The target is the capsule synthesis protein PGA_cap from Pseudomonadota.

Target sequence: MSSSGVPLDWAAGDGSPGVNVLADLSSAAVSAIAADVGRGREPGELALVSLHWGGNWGYAIPDAHRAFAHRLIDEAGVDLVWGHSSHHPLGIEVYRGRLILYGCGDLINDYEGITGHEAFRDDLALLYFPTLRPADGRLERLVMVPLQRRHFRLERAPRDEAEWLCRMLNREGRPLGTRVRQDGPDRLVLEWQAEH

Starting nanobody, numbered sequentially along the chain: QVQLVESGGGSVQAGGSLRLSCAASGSISSILLMAWFRQAPGKGREGVAVIAQVAIYADAVKGRFTISQDNAKNTLYLQMNSLKPEDTAMYYCAAVLSVIVLLFNKLERNVDYWGQGTQVTVSS

Backbone model:
């Protein structure tokens, strides 16, 4: 049926790659994603959705973003939601056994030194290593590797920077039902309660 | 435009290791994710590993292969350990500029740039 007013065919010139931007977080957008998943999916295949949403700075996760991510999982068969636009990691949710990363920060950036947002620590990043169950895509484990950008390179973050990220993820994860444990000096592990 | 050049392929005995490299140049800031694919003789090209902020692997290589990148050198790596004869294939580096719905086994349809490939041969 009608999309959010923007066709799924984004390219004005045939075959041109472009930035995939959702027009809104509507039921029509959920239906369009569900159709795209259903058109190509084979049994046992994992479906991931990459969303460019939200602001560059700040930890608040709008209720509309949570609702949309939940609907993608419930209605579109999505196994993992991967959000970006934030310059720093955001809280993590596991909804009905599915991983939602509301914002991942930057691994690749070309910033010339952004001032005024130092409290968010955009020099710190995470690389996310989910283990998904092959039969149904449920999250079995999430290991995260803290990194720090120094001299235009991403390096393993020192223990104290990994501890900072751990505290931040615990603070932001509490309303989302997740906790994070540091496993040695350079690994973070997600904890959550299994679905009832 | 993006150019991708693979290296590091070769012949190795089963159980051995190889490390593939993919040097990226051009408009690399526009890349959303990078991936390794492989194509065995007489078979279609299949995804092996994908990396962005999230790393995802094909079931056949989980625990044996590790994808990583060095942003300072604009280089993607595939560390391949415990190699098996079934891993024999031409290995390709790939870059994707944008995608909303990613189906791992259909990722090839979203690839915008391919490398030329590097051969890996694993003898028993």
């Amino acid at each position: 049926m009608s999309s959010s007013g923007v066709p799924l065919d984004w390219a004005a010139g045939d075959g041109s790659p472009g930035v995939n931007v959702l027009a809104d977080l509507s039921s029509a957008a959920v239906s369009a994603i569900a159709a795209d998943v259903g058109r190509g999916r084979e049994p046992g295949e994992l479906a991931l959705v990459s969303l460019h949403w939200g602001g560059n700075w700040g930890y608040a996760i709008p209720d509309a973003h949570r609702a949309f991510a939940h609907r993608l999982i419930d209605e579109a068969g999505v196994d993992l939601v991967w959000g970006h636009s934030s310059h720093h990691p955001l809280g993590i949710e596991v909804y009905r056994g599915r991983l939602i990363l509301y914002g991942c920060g930057d691994l690749i950036n070309d910033y010339e030194g952004i001032t005024g947002h130092e409290a968010f620590r955009d020099d710190l990043a995470l690389l996310y290593f989910p283990t998904l169950r092959p039969a149904d895509g449920r999250l079995e484990r999430l290991v995260m590797v803290p990194l720090q950008r120094r001299h235009f390179r991403l390096e393993r973050a020192p223990r104290d920077e990994a501890e900072w990220l751990c505290r931040m993820l615990n603070r932001e994860g509490r309303p989302l039902g997740t906790r994070v444990r540091q496993d040695g000096p350079d690994r973070l592990v997600l904890e959550w309660q299994a679905e009832h | 435009q993006v150019q991708l050049v693979e290296s590091g392929g070769g012949s190795v005995q089963a159980g051995g290791s190889l490390r593939l490299s993919c040097a990226a140049s051009g408009s690399i800031s526009s890349i959303l994710l990078m991936a390794w694919f492989r194509q065995a003789p007489g078979k279609g090209r299949e995804g092996v590993a994908v990396i962005a902020q999230v790393a995802i692997y094909a079931d056949a290589v989980k625990g044996r292969f590790t994808i990583s990148q060095d942003n300072a050198k604009n280089t993607l790596y595939l560390q391949m350990n415990s190699l098996k004869p079934e891993d024999t294939a031409m290995y390709y580096c790939a870059a994707v500029l944008s995608v909303i719905v990613l189906l791992f086994n259909k990722l090839e349809r979203n690839v915008d740039y391919w490398g030329q490939g590097t051969q890996v041969t694993v003898s028993s």

All structures and binding changes here are computed predictions, and none has been confirmed by measurement.

## Design 1

In the binder's CDR3, I100 packs against target N20, L22 and I33, and L102 against target L48. What is the predicted binding consequence of I100T with L102I?

Predicted binding is enhanced, and this becomes the working design. Both positions keep their backbone hydrogen bonds to the target strand at S50 and L48. T100 now touches target V19, and I102 adds target W82. Beta-branched residues favor extended backbones, which may help 102 pair with the strand.

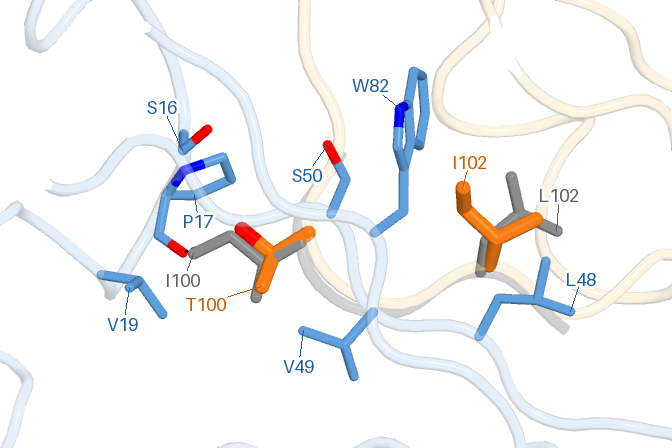
I100T and L102I near target L48, S50 and W82, with old side chains gray, new ones orange and target residues blue. In every panel, a dashed line is a polar contact in that particular model; some don't hold up in repeat predictions, and the text doesn't count them.

## Design 2

Binder L33 in CDR1 rests on target W82, and S98 in CDR3 grazes target S16. Would you agree that L33Y with S98N makes a better predicted binder than the working design?

No, it is predicted to bind worse. Y33 still meets W82 and N98 reaches target A12, but binder L103 loses target R41. The larger side chains may nudge CDR3 out of place.

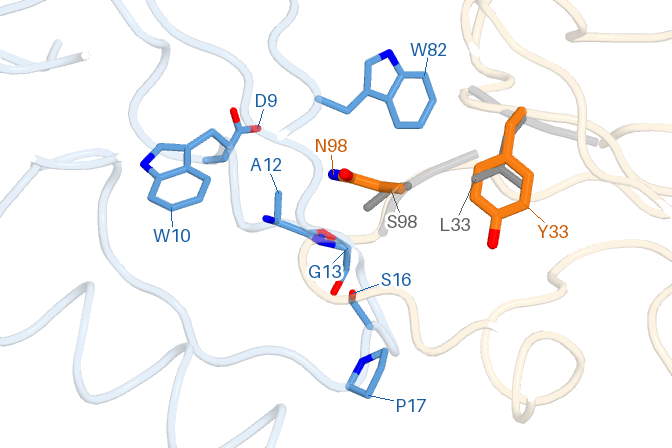
S98N and L33Y near target A12, S16 and W82.

## Design 3

Binder V54 in CDR2 contacts target W82 and P130, while L103 lies against target G40, R41 and A47. After V54T and L103Q, is predicted binding up, down or flat?

It is sharply down, and no reliable pose emerges. Both substitutions put polar groups where hydrocarbon was packed, so either could carry a cost for shedding water.

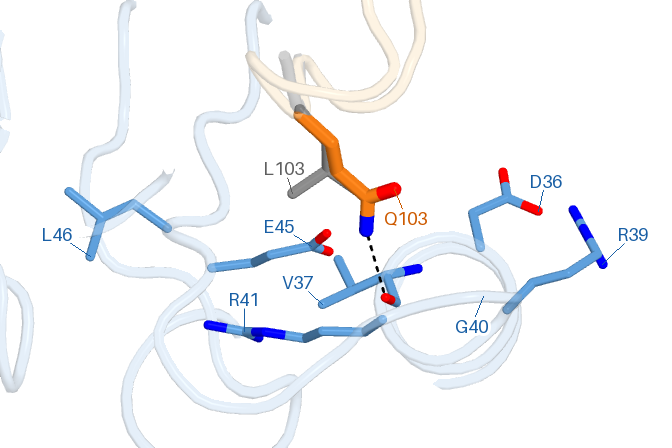
L103Q near target G40, R41 and E45.

## Design 4

Binder L32 in CDR1 touches target W82. Q53 in CDR2 hydrogen-bonds to target W82, G105 and Y128 and packs against C104 and L107. How do L32Q and Q53A affect predicted binding?

They are predicted to enhance it, and both enter the working design. Q32 forms a hydrogen bond to target S50. A53 gives up the side-chain hydrogen bonds but keeps C104 and the backbone bond to Y128. The long side chain at 53 seems dispensable, though the gain could come from either substitution.

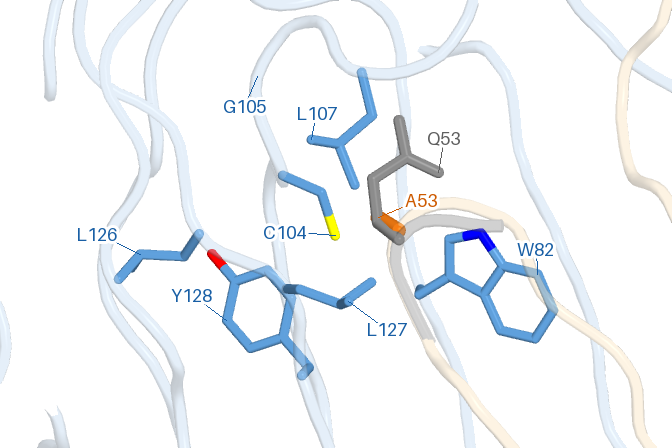
Q53A near target W82, C104 and Y128.

## Design 5

Binder L103 covers target G40, R41, E45 and A47, while D112, also in CDR3, has no lasting contact. Is it fair to expect L103I with D112N to bind better?

No, the prediction is about equal, so the working design stands. I103 covers the same patch except R41, and N112 stays clear of the target. Leucine and isoleucine, alike in size and hydrophobicity, appear interchangeable here.

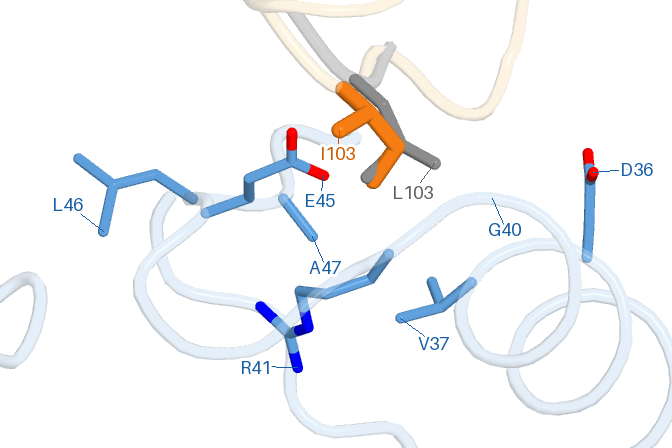
L103I near target G40, E45 and A47.

## Design 6

Binder L33 brushes target I108, T100 pairs with target S50, V101 contacts target I33 and D36, and L103 covers the patch around target G40. Does predicted binding rise, fall or hold with L33G, T100S, V101T and L103S?

It falls steeply. S100 keeps its backbone bond, T101 bonds to the backbone of target L48, and S103 bonds to target E45. However, G33 has no stable contact, 101 and 103 lose their helix contacts, and binder Q32 loses S50. The new hydrogen bonds probably cannot repay the lost packing.

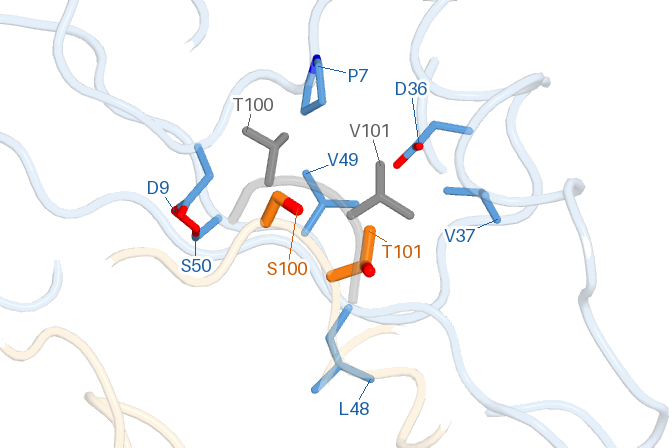
T100S and V101T near target D36, L48 and S50.

## Design 7

In CDR3, T100 and F104 hydrogen-bond through their backbones to target S50 and E45, respectively. What binding change is predicted for T100A with F104G?

A large reduction is predicted, with no dependable pose. Alanine and glycine can still make backbone bonds, but they favor strand geometry less and may leave the loop too floppy.

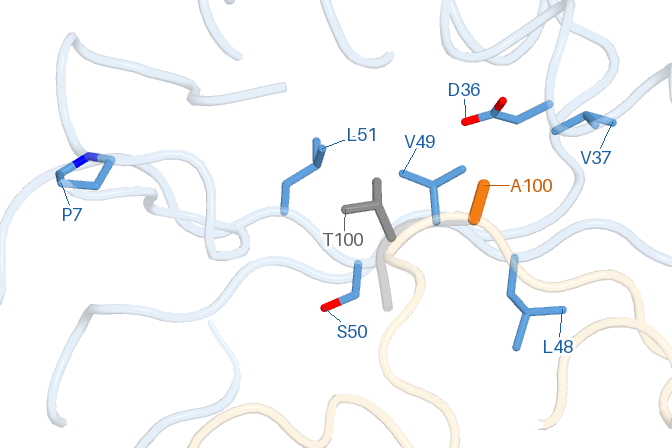
T100A near target V49, S50 and L51.

## Design 8

In CDR2, I51 contacts target L127, and V54 target W82 and P130. In CDR3, I102 sits on target L48 and W82, and N105 hydrogen-bonds to target E42 and E45. Should I51T, V54P, I102W and N105Y together give a better predicted binder?

No, it is predicted to bind far worse, and its placement is uncertain. Proline could distort CDR2 and the aromatic rings could crowd CDR3, but no single cause can be isolated.

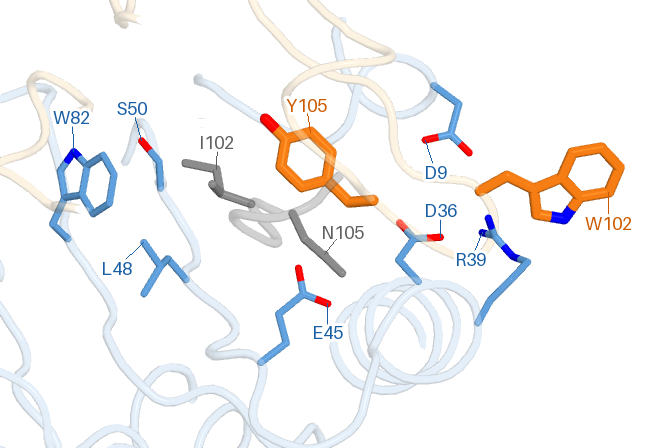
I102W and N105Y, laid onto the earlier design's pose, near target E45, L48 and W82.

## Design 9

Binder A52 in CDR2 lightly touches target W82, L107, I108 and L127, and L103 occupies the patch around target G40. Which way does predicted binding go with A52V and L103Y?

It goes down. V52 packs against W82, and Y103 adds target L46 and a hydrogen bond to the backbone of target V37. Yet binder V101 loses target I33, and binder N105 stops packing on E45. The added bulk may displace neighboring residues.

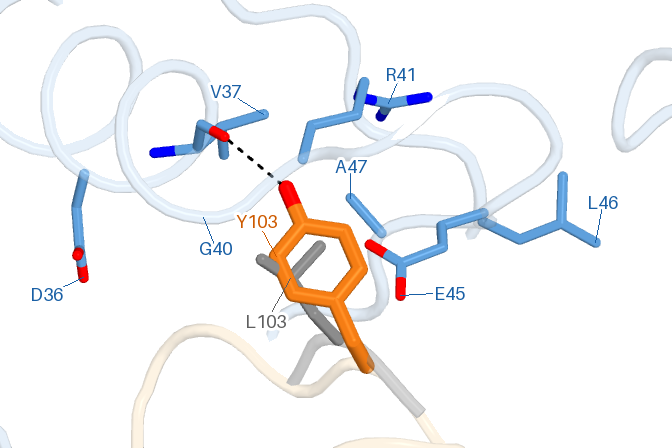
L103Y near target V37, G40 and L46.

## Design 10

Binder I28 in CDR1 grazes target I108. A55 in CDR2 contacts target F129 and pairs with the backbone of Y128. What do I28L and A55L mean for predicted binding?

It is essentially unaltered, and neither is kept. L28 remains peripheral. L55 keeps the old contacts and adds target L127, but binder I51 loses L127, so the exchange may simply cancel out.

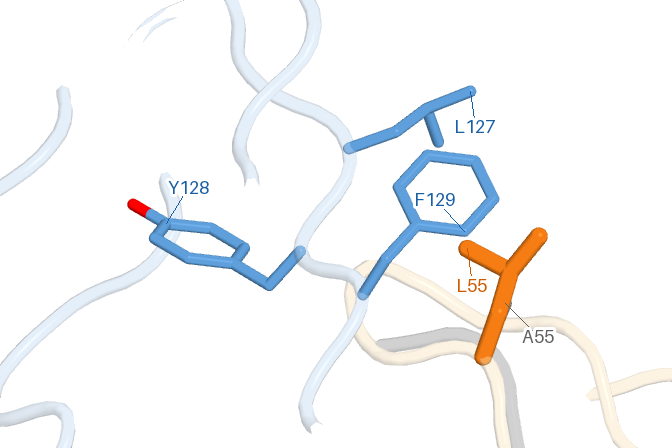
A55L beside target L127, Y128 and F129.

## Design 11

Binder A52 only skims the target, V96 in CDR3 has no stable contact, L103 covers the patch around target G40, and F104 bonds through its backbone to target E45. Would you expect A52G, V96I, L103I and F104W together to beat the working design?

Yes, this variant is predicted to bind better and becomes the working design. G52 and I96 make little or no contact. I103 adds target V37, W104 pairs with the backbone of target L46, and binder K106 gains a salt bridge to E45. Longer strand pairing may explain the gain. L103I made little difference in design 5, which points to the other substitutions or the combination.

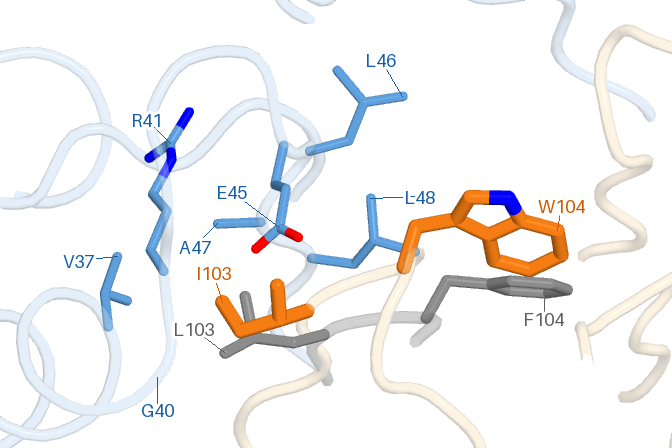
L103I and F104W near target V37, E45 and L46.

## Design 12

Binder L33 brushes target W82, V54 contacts target W82 and P130, T100 bonds to target G5 and S50, and N105 rests on target E45. Is predicted binding up, down or flat after L33Y, V54I, T100I and N105D?

It is down. Y33 hydrogen-bonds to S50 and W82, but I54 trades P130 for target Y128, and I100 loses G5. D105 puts a negative charge beside E45, so repulsion is a plausible contributor.

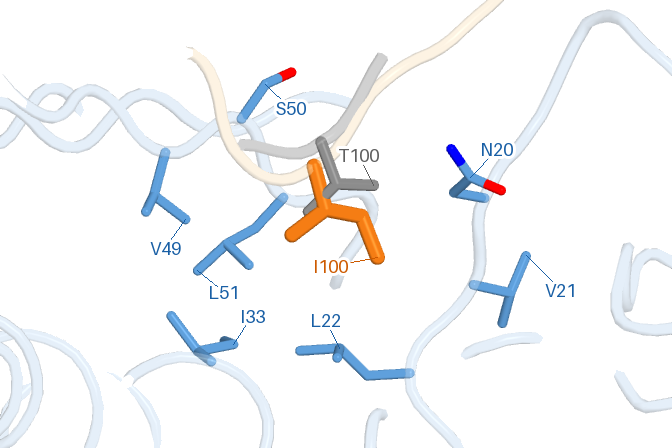
T100I near target N20, I33 and S50.

## Design 13

In CDR3, V99 barely reaches target S50, while I103 packs against target V37, G40, R41, E45 and A47. What is the predicted effect of V99Y with I103R?

Predicted binding is greatly reduced. Y99 hydrogen-bonds to target S50 and W82, while binder Q32 loses S50. R103 forms a salt bridge with E45 and bonds to the backbone of target D36, R39 and G40, but stops packing on G40, R41 and A47. These polar gains probably fail to replace a close fit.

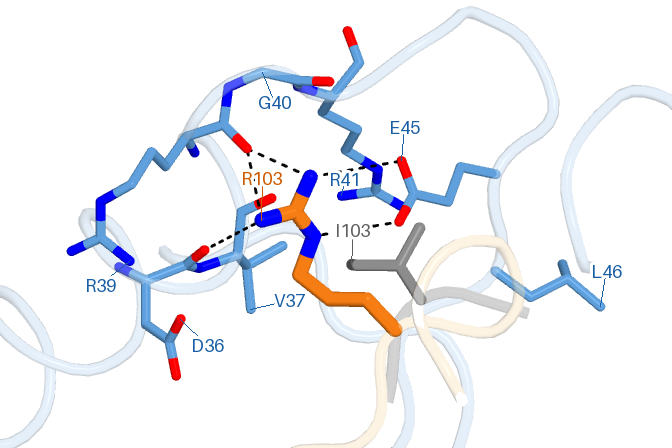
I103R near target D36, R39, G40 and E45.

## Design 14

Binder Q32 hydrogen-bonds to target S50, and L33 grazes target W82. Do you agree that Q32G with L33F should bind better than the working design?

No, it is predicted to bind far worse. F33 packs against W82, but G32 makes no lasting contact. Losing the S50 bond and loosening CDR1 may both contribute.

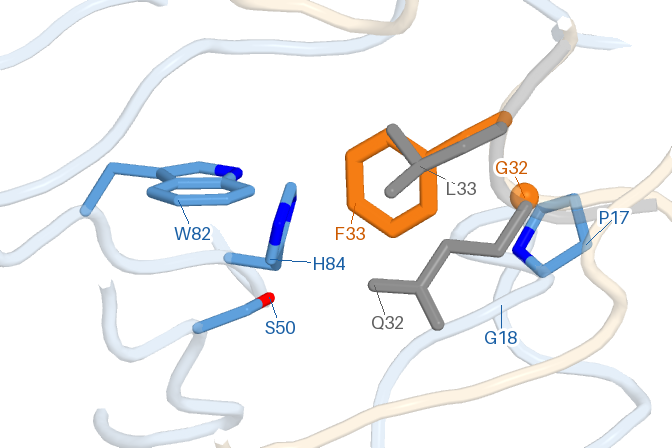
Q32G and L33F near target S50 and W82.

## Design 15

Binder I103 spans the patch from target V37 to A47, and K106 in CDR3 bonds to the backbone of target G40 and forms a salt bridge with E45. Where does predicted binding move with I103W and K106R?

It drops sharply. W103 touches the same residues, and R106 adds a salt bridge to target E42, while binder D59 loses target P134 and binder V101 loses target D36. The contacts do not readily explain so large a drop, though tryptophan may be too bulky.

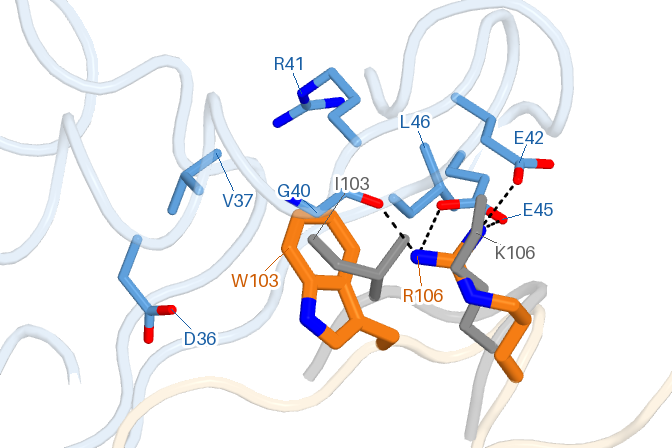
I103W and K106R near target G40, E42 and E45.

## Design 16

Binder V99 lies just within reach of target S50, and T100 bonds to the backbones of target G5 and S50. How would you sum up predicted binding after V99Y and T100Q?

It is reduced. Q100 adds another bond to S50 but loses G5. Y99 packs against S50 and target W82, and binder Q32 loses its S50 bond, as in design 13. The repeat suggests that tyrosine at 99 competes with Q32 for space.

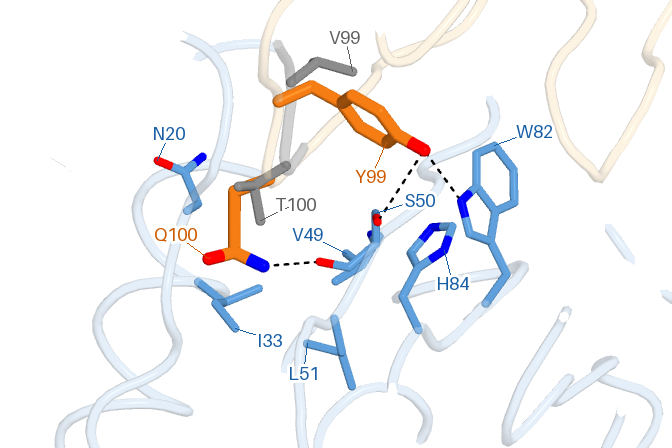
T100Q and V99Y near target S50 and W82.

## Design 17

Binder Q32 bonds to target S50, and G52 skims target L107 and L127. Does Q32W with G52P make a better predicted binder?

No, it is predicted to bind far worse. W32 packs against target H52 and H84 at the expense of the S50 bond. P52 contacts L107, but its rigid ring may strain CDR2.

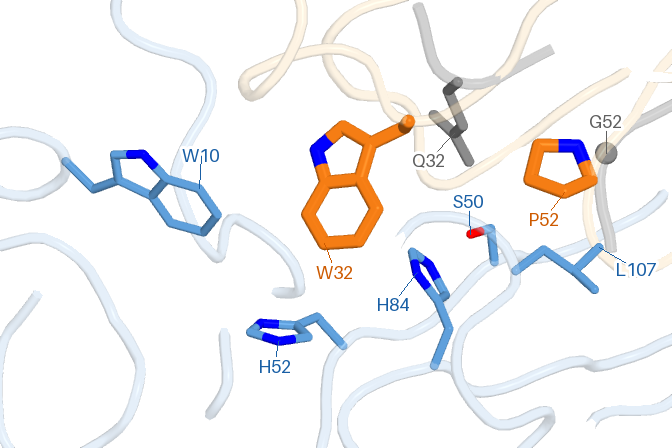
Q32W and G52P near target S50, H52, H84 and L107.

## What the target wants

Design 11 is the best overall and is predicted to bind far better than the start. It carries L32Q, A52G, Q53A, V96I, I100T, L102I, L103I and F104W.

Final sequence: QVQLVESGGGSVQAGGSLRLSCAASGSISSIQLMAWFRQAPGKGREGVAVIGAVAIYADAVKGRFTISQDNAKNTLYLQMNSLKPEDTAMYYCAAILSVTVIIWNKLERNVDYWGQGTQVTVSS

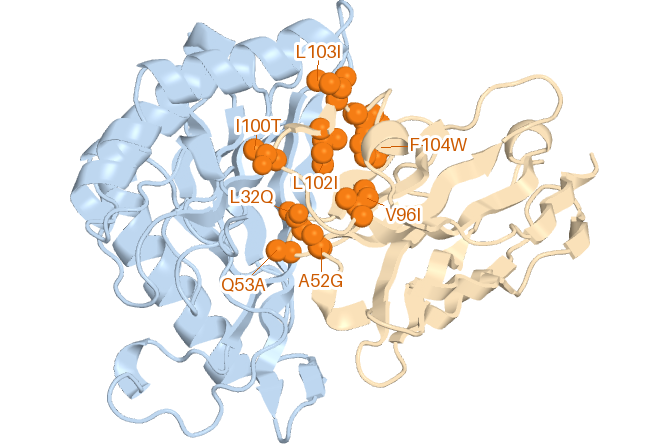
The final complex, with the target pale blue, the binder pale orange and side chains that differ from the start as orange spheres.

The predictions favor a binder that grips two target strands through backbone hydrogen bonds. In CDR3, positions 100, 102 and 104 pair with target S50, L48 and L46, and do best as threonine, isoleucine and tryptophan. In CDR2, positions 53 and 55 pair with target Y128, and alanine suffices at both.

Around these anchors, they favor glutamine at 32 for target S50, a small residue at 52, valine at 54 against target W82 and P130, and valine at 101 against the target helix. Position 103 suits leucine or isoleucine. Near target E45, the best design keeps a neutral asparagine at 105 and a salt-bridging lysine at 106.

They disfavor polar or aromatic residues at 103, aromatics at 33 and 99, proline in CDR2, negative charge at 105 and loss of the bond from binder Q32 to target S50. Because every design combines substitutions, these preferences are inferences, and they are firmest where several designs agree.